# Fitting a minibinder to a streptococcal DUF1697 protein

A surface that mixes oily side chains, charged lysines and exposed backbone poses a chemical problem: a binder must cover nonpolar atoms without stranding polar ones away from water. Here that surface belongs to a DUF1697 domain-containing protein from Streptococcus, and its partner is a 63-residue minibinder.

Target sequence: MKGRGHMKTYICLLRGVNVGGKNRLSMTELKSVMEDAGCCDVKTYINSGNIIFRSSEEKLQEFCQDLIRKQFGLEIACQIISAEEVFAMAEQAPGWFNKTSDSKHNAIFSIAPWKAQDIIKRMPDIKSDIEQLVAVEHVLFWTCPKKDFSKTTYGKLAAKADVYAMTTVRNGNTFFKLVSLARDYEERFGS

Starting binder: MSEAQAAVRFLLENEGDEVPKMKKRGNRLEINFKGDDDFTLYIDIEDEEEYKAVKKEIKEMYK

Predicted structure:
């Protein structure tokens, strides 16, 4: 019997859901839809589309995107991160990440097949006196003083629509909450 | 799009759970984003057109 040995913990990060009146997607309904489609132990975190779950499904990015399209009529890009990957990201986060409340901290995830370097190649250089950026394979860790946000290169990521569409962004508090959830899942369900 | 408009759009799409509240104080906008990490964006505006562009960006996201 295929059991928990084939099941792994994943996080699905949706892009652009529940933003104002656009792409409204009930997290409660999404949980039910994912459970009905064979995902286990599904839990959502806040309305920005963070879903932690257990699955043996291959090609989870395509699976989740197709599921949302079929069940909700929405074309939503997403990034899939395994628990192992999010732990590695947390270990590689720069020492300044999420350390101070007077600064904005973002984890800018690239959406497969794009990598963090693909974003950097297509963006102007950072303004190093007012922002910092560290690339890890599929995530950019970014910070600036809150007072300088609108002056920074990455505070204006939305101005480059083609590059912006290659990303899904979370703040530092959400990033570490997701790490914590993944750790809890591995303690409860992992083998 | 203006630099102010781009910064506002980014925050609307990635940070807020609610429509942010905007207050104009002379040539400065204060935009309060509410979520798990409350954030106030301060933008110096140069003219009425820039103010209208920011206001439009919020309106479009709200709808």
């Amino acid at each position: 019997m295929k059991g928990r040995g084939h099941m792994k913990t994943y996080i699905c990060l949706l892009r652009g859901v529940n933003v104002g009146g656009k792409n409204r997607l009930s997290m409660t309904e999404l949980k039910s839809v994912m459970e009905d489609a064979g995902c286990c132990d599904v839990k959502t975190y806040i309305n920005s589309g963070n879903i932690i779950f257990r699955s043996s499904e291959e090609k989870l990015q395509e699976f989740c995107q197709d599921l949302i399209r079929k069940q909700f009529g929405l074309e939503i890009a997403c990034q899939i991160i395994s628990a192992e990957e999010v732990f590695a990201m947390a270990e590689q986060a720069p020492g300044w990440f999420n350390k101070t409340s007077d600064s904005k901290h973002n984890a800018i995830f690239s959406i497969a097949p794009w990598k963090a370097q693909d974003i950097i190649k297509r963006m102007p250089d950072i303004k190093s006196d007012i922002e910092q950026l560290v690339a890890v394979e599929h995530v950019l860790f970014w910070t600036c003083p809150k007072k300088d946000f609108s002056k920074t290169t990455y505070g204006k990521l939305a101005a480059k629509a083609d590059v912006y569409a290659m990303t899904t962004v979370r703040n530092g508090n959400t990033f570490f909450k997701l790490v914590s959830l993944a750790r809890d899942y591995e303690e409860r369900f992992g083998s | 799009m203006s630099e102010a408009q781009a910064a506002v759009r980014f925050l609307l799409e990635n940070e807020g759970d609610e429509v942010p509240k905007m207050k104009k104080r002379g040539n400065r906008l204060e935009i309060n984003f509410k979520g798990d990490d409350d954030f106030t964006l301060y933008i110096d505006i140069e003219d009425e057109e820039e103010y209208k562009a920011v206001k439009k960006e919020i309106k479009e996201m709200y709808k």

All structures and binding verdicts are computed predictions, with no experiment behind them. Each candidate edits the incumbent, the best binder so far, and its edits carry forward only if it takes over. Residues belong to the binder unless marked as the target's.

## Helix 1 and the fold behind it

Problem: What verdict would you give alanine 7 to isoleucine, phenylalanine 39 to tryptophan and leucine 41 to tryptophan?

Solution: Very unfavourable; predicted binding plunges, and the starting design stays. All three original residues lie against target Phe149, Ala7 only lightly. The candidate cannot be placed reliably on the target. Crowding is plausible, but no single edit can be blamed.

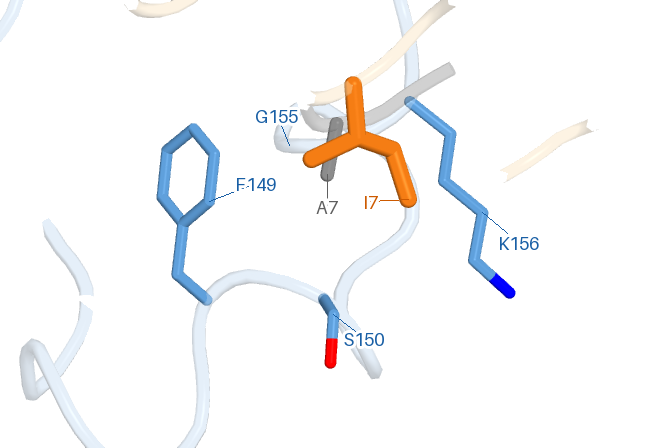
Alanine 7 to isoleucine beside target Phe149 and Gly155, with the old side chain gray, the new orange and target residues blue. These views use one predicted model apiece and draw its polar contacts as dashes; the discussion ignores those that don't recur across predictions.

Problem: Assume glutamate 3 to aspartate and arginine 9 to lysine are introduced. Is binding predicted to drop?

Solution: No, it is predicted to rise, and both edits carry forward. Asp3 keeps the salt bridge to target Lys156, and Lys9 still rests against target Ala158. Polar contacts disappear elsewhere, so the contacts leave the gain unexplained.

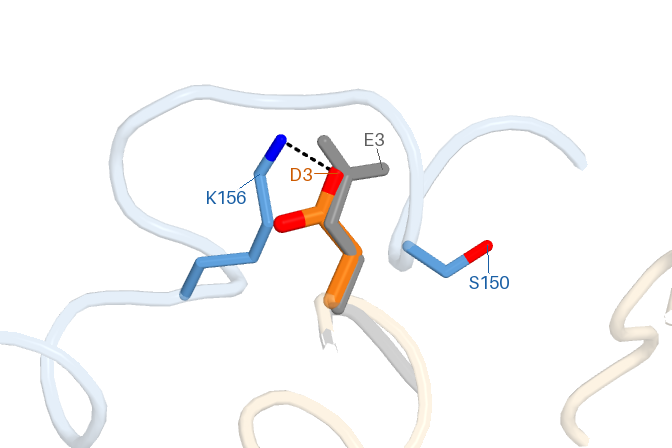
Glutamate 3 to aspartate, near target Ser150 and Lys156.

Problem: Should you expect phenylalanine 10 to methionine and aspartate 17 to tyrosine to change binding?

Solution: Yes, for the better in the prediction, giving a new incumbent. Met10 keeps target Phe149, Leu157 and Tyr164 while trading target Val169 for Ala158; a flexible chain may suit this hydrophobic patch. However, Tyr17 also grazes target Lys104, and Asp37 regains a salt bridge to target Lys146, so credit is uncertain.

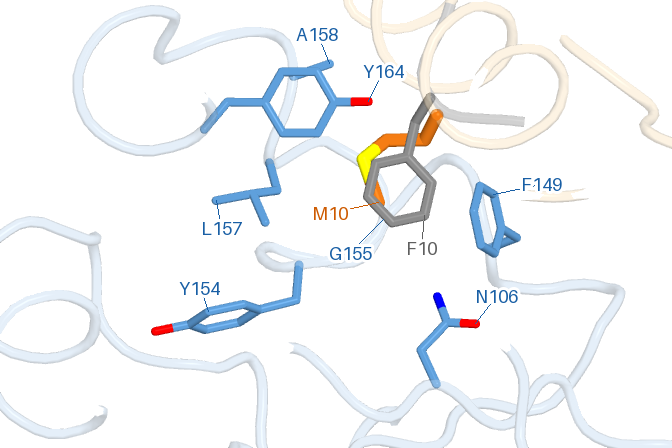
Phenylalanine 10 to methionine among target Phe149, Leu157, Ala158 and Tyr164.

Problem: Which word describes the effect of valine 19 to phenylalanine, isoleucine 43 to valine and valine 54 to isoleucine?

Solution: Improvement, as modelled, and all are kept. Binder positions 19 and 54 make no lasting target contact, and position 43 still only brushes target Ser150. Glu15 even loses packing against target Lys104. The contacts offer no explanation, though internal packing might.

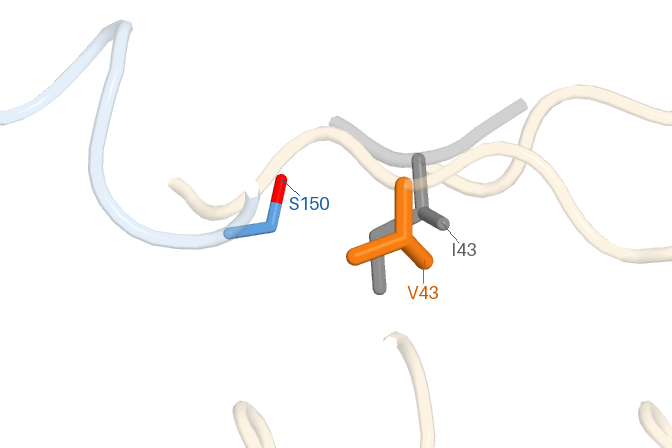
Isoleucine 43 to valine beside target Ser150.

Problem: What do alanine 7 to serine, lysine 9 to phenylalanine, leucine 11 to alanine and aspartate 36 to glutamate do to affinity?

Solution: They raise predicted affinity, and this candidate takes over. Position 9 keeps target Tyr164 and exchanges target Ala158 for Val19, plausibly covering more oily surface. Ser7 retains target Ser150 but releases target Phe149, which Ala11 still meets. Glu36 remains peripheral. No edit's contribution is isolated.

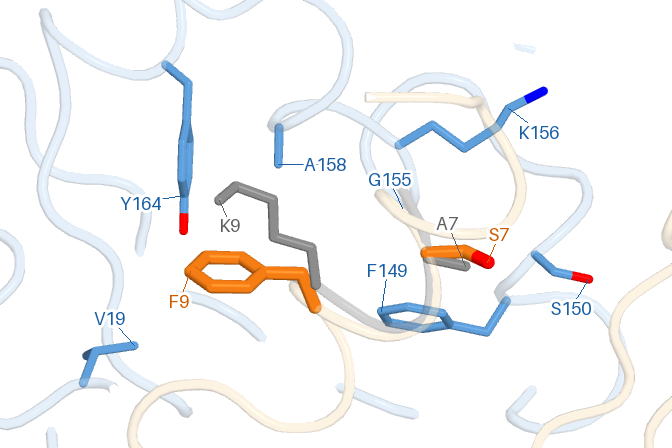
Alanine 7 to serine and lysine 9 to phenylalanine, with target Val19, Ser150 and Tyr164.

## The helix face and adjoining loops

Problem: If we make phenylalanine 9 to tryptophan, glutamate 13 to glutamine, glutamate 36 to methionine and valine 43 to tyrosine, do we lose affinity?

Solution: Yes, predicted affinity falls steeply, and the incumbent holds. Trp9 leaves target Val19 and reaches target Lys22 and Ala158, while Gln13 preserves the hydrogen bond to target Tyr164. Met36 and Tyr43 add packing, but Ala11 loses target Phe149 and Met61 loses target Val19. Added bulk may displace better contacts.

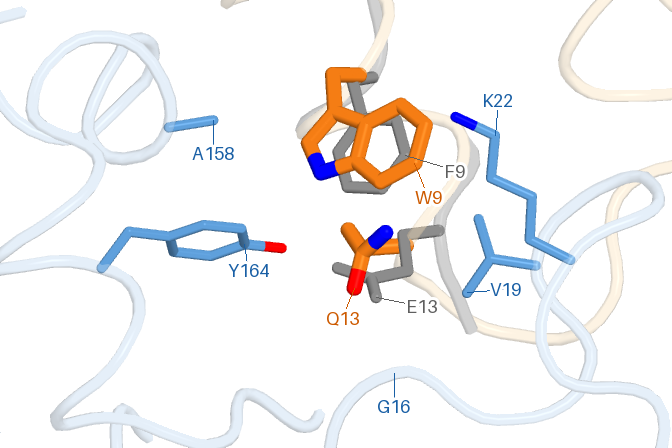
Phenylalanine 9 to tryptophan and glutamate 13 to glutamine, near target Val19, Lys22 and Tyr164.

Problem: How would you judge serine 2 to isoleucine, aspartate 3 to serine and serine 7 to valine?

Solution: Strongly unfavourable for predicted binding, so none is kept. No dependable complex emerges. Ser2 only skims the target, but replacing Asp3 removes the charge paired with target Lys156. Valine, branched like the earlier isoleucine, may also crowd position 7 against target Ser150.

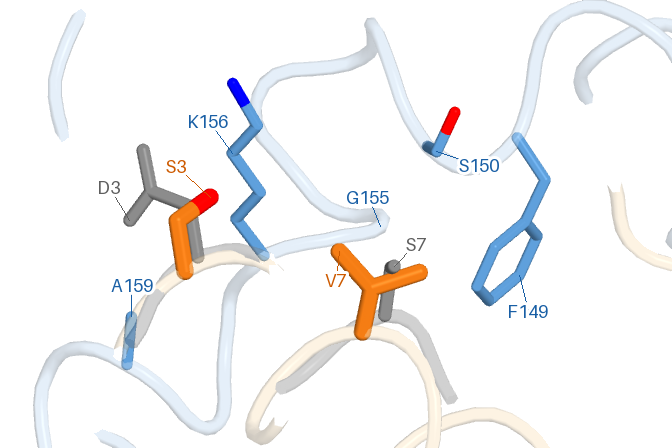
Serine 7 to valine and aspartate 3 to serine, with target Phe149, Ser150 and Lys156.

Problem: Suppose we introduce alanine 11 to methionine and glutamate 15 to alanine. Is binding predicted to drop?

Solution: Yes, a drop is predicted, and the incumbent stays. Met11 keeps target Phe149 and adds target Lys104, but Ala15 gives up a salt bridge to that lysine and a hydrogen bond to target Asn171. The extra packing may not repay those losses.

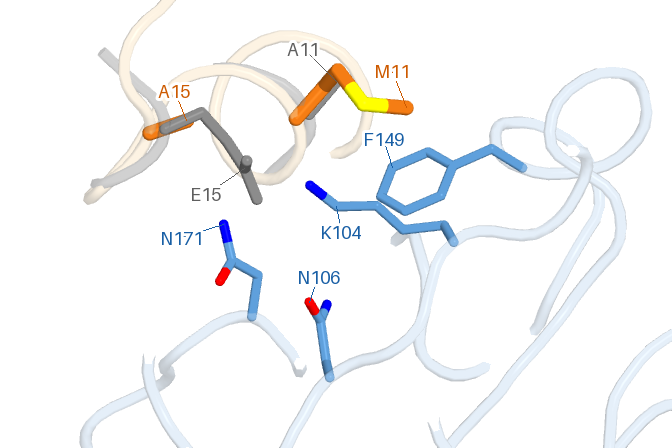
Glutamate 15 to alanine and alanine 11 to methionine, near target Lys104, Phe149 and Asn171.

Problem: Should lysine 23 to glutamate, tyrosine 42 to glutamate and lysine 56 to glutamate leave binding intact, or change it?

Solution: They leave predicted binding about level and are not adopted. Positions 23 and 56 have no stable target partner. Position 42 hydrogen-bonds to target Ser150 through its backbone, which glutamate also supplies.

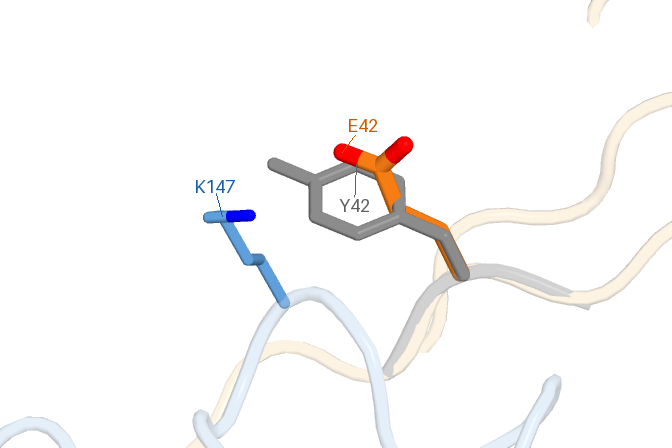
Tyrosine 42 to glutamate beside target Lys147.

Problem: What word sums up glutamate 13 to asparagine, glutamate 36 to valine, aspartate 37 to alanine and methionine 61 to lysine?

Solution: Decline, predicted to be large; the incumbent remains. Asn13 loses the hydrogen bond to target Tyr164, Ala37 the salt bridge to target Lys146, and Lys61 the packing against target Val19. Position 36 has little contact to lose. The damage may be cumulative.

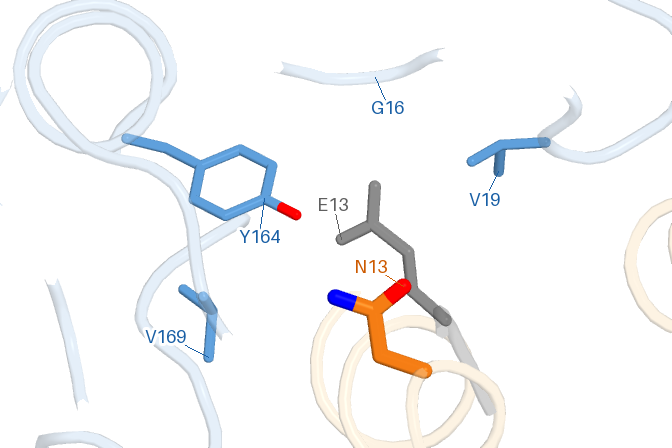
Glutamate 13 to asparagine, with target Val19, Tyr164 and Val169.

Problem: What happens to affinity with aspartate 3 to proline and alanine 6 to aspartate?

Solution: Predicted affinity is greatly reduced, and both edits are discarded. The binder finds no convincing placement. Proline cannot replace Asp3's salt bridge, and Asp6 probably forces a charge into the close fit between Ala6 and target Lys156, Ala158 and Ala159.

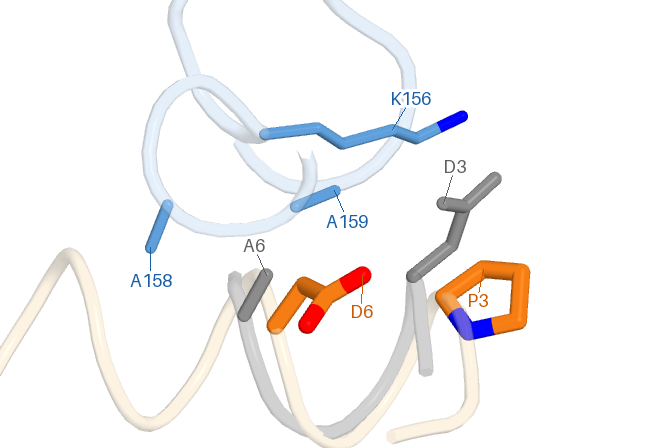
Alanine 6 to aspartate and aspartate 3 to proline, beside target Lys156, Ala158 and Ala159.

Problem: Do we lose affinity with alanine 11 to isoleucine, glutamate 13 to aspartate and methionine 61 to leucine?

Solution: Yes, computed affinity falls sharply, leaving the incumbent in place. Ile11 still meets target Phe149, Asp13 still bonds to target Tyr164, and Leu61 makes a backbone hydrogen bond with target Gly21. Yet positions 9, 13 and 61 all release target Val19, suggesting that covering it matters.

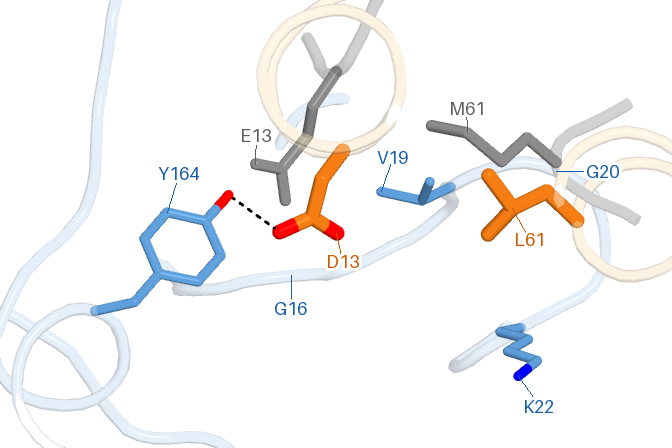
Glutamate 13 to aspartate and methionine 61 to leucine, near target Val19, Gly20 and Tyr164.

## The strands and the interface rim

Problem: What is your verdict on leucine 12 to isoleucine, phenylalanine 33 to leucine and lysine 52 to glutamate?

Solution: Favourable; predicted binding goes up, and this becomes the incumbent. None of these positions steadily touches the target, before or after. Lys63 gains packing against target Gly20 while Tyr17 loses a hydrogen bond to target Lys104, an exchange that does not clearly explain the gain.

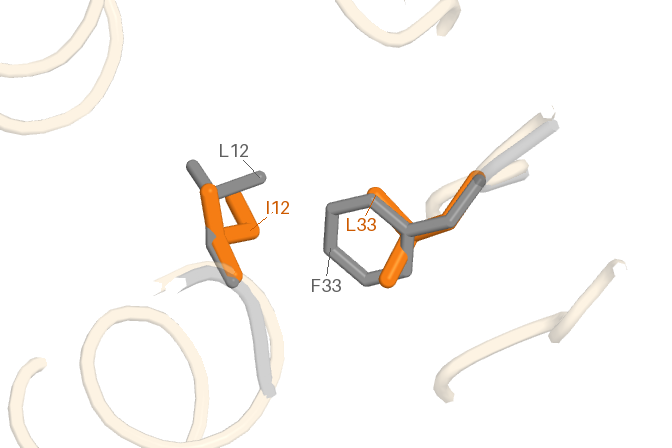
Leucine 12 to isoleucine and phenylalanine 33 to leucine, with no target residue close enough to draw.

Problem: Assume phenylalanine 39 to tyrosine and tyrosine 62 to histidine are made. Is binding predicted to drop?

Solution: Yes, it is predicted to drop heavily, so neither survives. Tyr39 keeps target Lys104 and Lys146 but loses target Phe149, perhaps because its hydroxyl shifts the ring. His62 loses a faint contact with target Gly20, and the backbone hydrogen bonds from Asp38 and Met61 disappear. Either edit could be responsible.

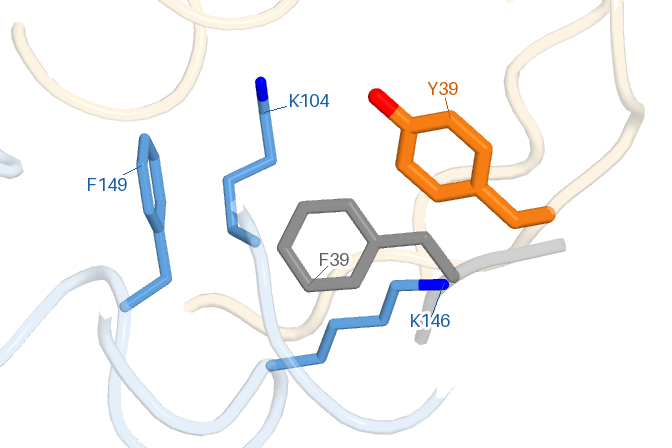
Phenylalanine 39 to tyrosine among target Lys104, Lys146 and Phe149.

Problem: Would you expect aspartate 38 to tyrosine, phenylalanine 39 to glutamate and threonine 40 to tyrosine to change binding?

Solution: Yes, much for the worse as modelled; the incumbent stands. Glu39 gains a salt bridge to target Lys146 but abandons target Lys104 and Phe149. Tyr38 loses the backbone bond to target Lys146, which position 40 still only grazes. An ion pair seems a poor substitute for aromatic packing here.

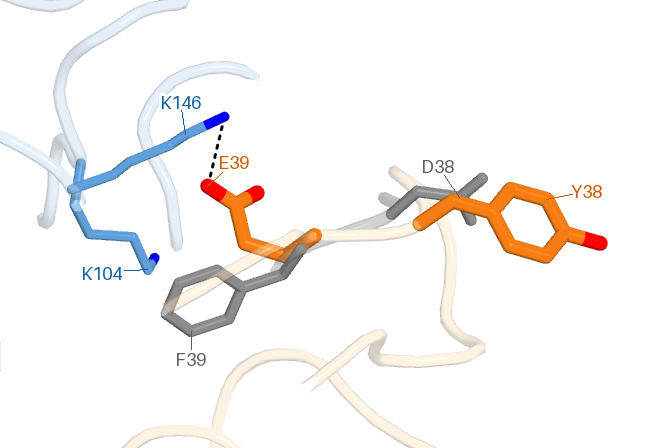
Phenylalanine 39 to glutamate and aspartate 38 to tyrosine near target Lys104 and Lys146, with the old binder overlaid on the new pose.

Problem: What is the binding consequence of glutamate 13 to arginine and tyrosine 42 to glutamate?

Solution: None, or nearly so, in the prediction, and the incumbent continues. Arg13 keeps the hydrogen bond to target Tyr164 despite the reversed charge, and Glu42 keeps the backbone bond to target Ser150. Hydrogen bonding appears more important than charge at these positions.

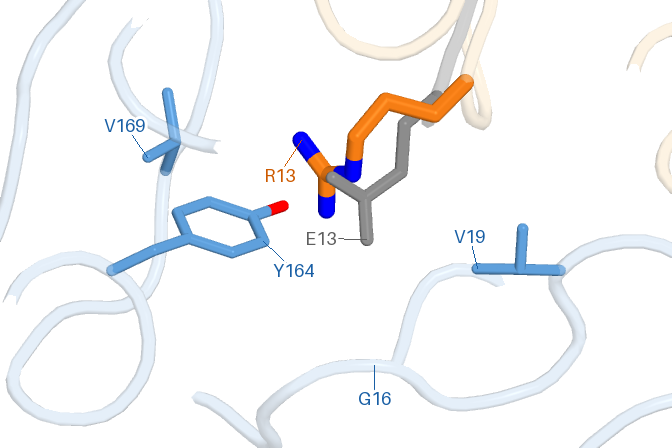
Glutamate 13 to arginine, with target Val19, Tyr164 and Val169.

Problem: What do aspartate 3 to tryptophan, glutamate 15 to alanine, leucine 41 to histidine and methionine 61 to isoleucine do to affinity?

Solution: They greatly reduce predicted affinity and are dropped. Trp3 touches target Lys156 without the salt bridge, and Ala15 loses target Lys104 and Asn171. His41 puts a polar ring where leucine meets target Phe149. Ile61 retains target Val19, though Phe9 loses it. The missing ion pairs plausibly contribute.

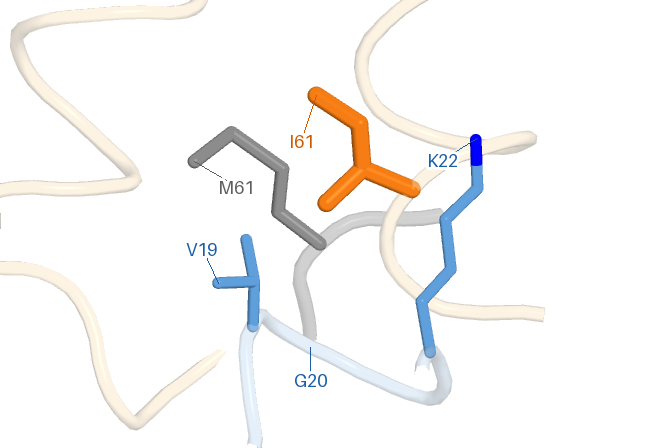
Methionine 61 to isoleucine beside target Val19, Gly20 and Lys22.

## The whole interface

The best design is the candidate that introduces Ile12, Leu33 and Glu52. It inherits Asp3, Ser7, Phe9, Met10, Ala11, Tyr17, Phe19, Glu36, Val43 and Ile54 from earlier edits. Its interface is confidently modelled, and its predicted binding is far better than the starting design's.

Final binder: MSDAQASVFMAIENEGYEFPKMKKRGNRLEINLKGEDDFTLYVDIEDEEEYEAIKKEIKEMYK

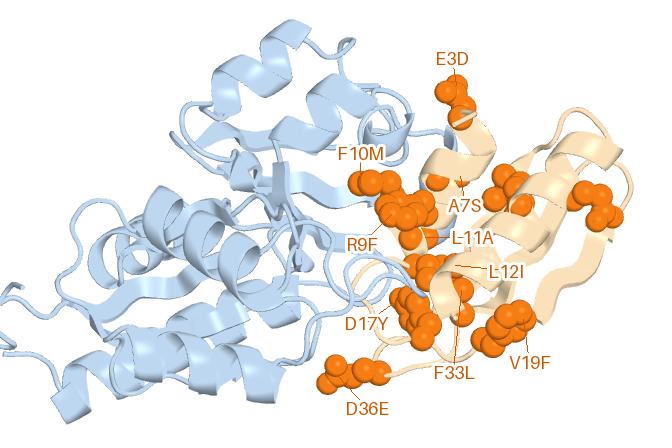
The final complex, with the target pale blue, the binder pale orange and side chains that differ from the start as orange spheres.

Because every candidate combines edits, preferences at individual positions are inferences. The predictions favour a nonpolar centre: Met10, Ala11, Phe39 and Leu41 around target Phe149, with Phe9 and Met61 covering target Val19. Positions 6 and 7 fare best small.

Around that centre, they favour acidic side chains at binder positions 3, 15 and 37, facing target Lys156, Lys104 and Lys146 respectively, and a side chain at 13 that can hydrogen-bond to target Tyr164. Position 42 binds through its backbone and tolerates tyrosine or glutamate. The predictions argue against charge at 6, branching at 7, replacing Phe39, removing the salt bridges and uncovering target Val19.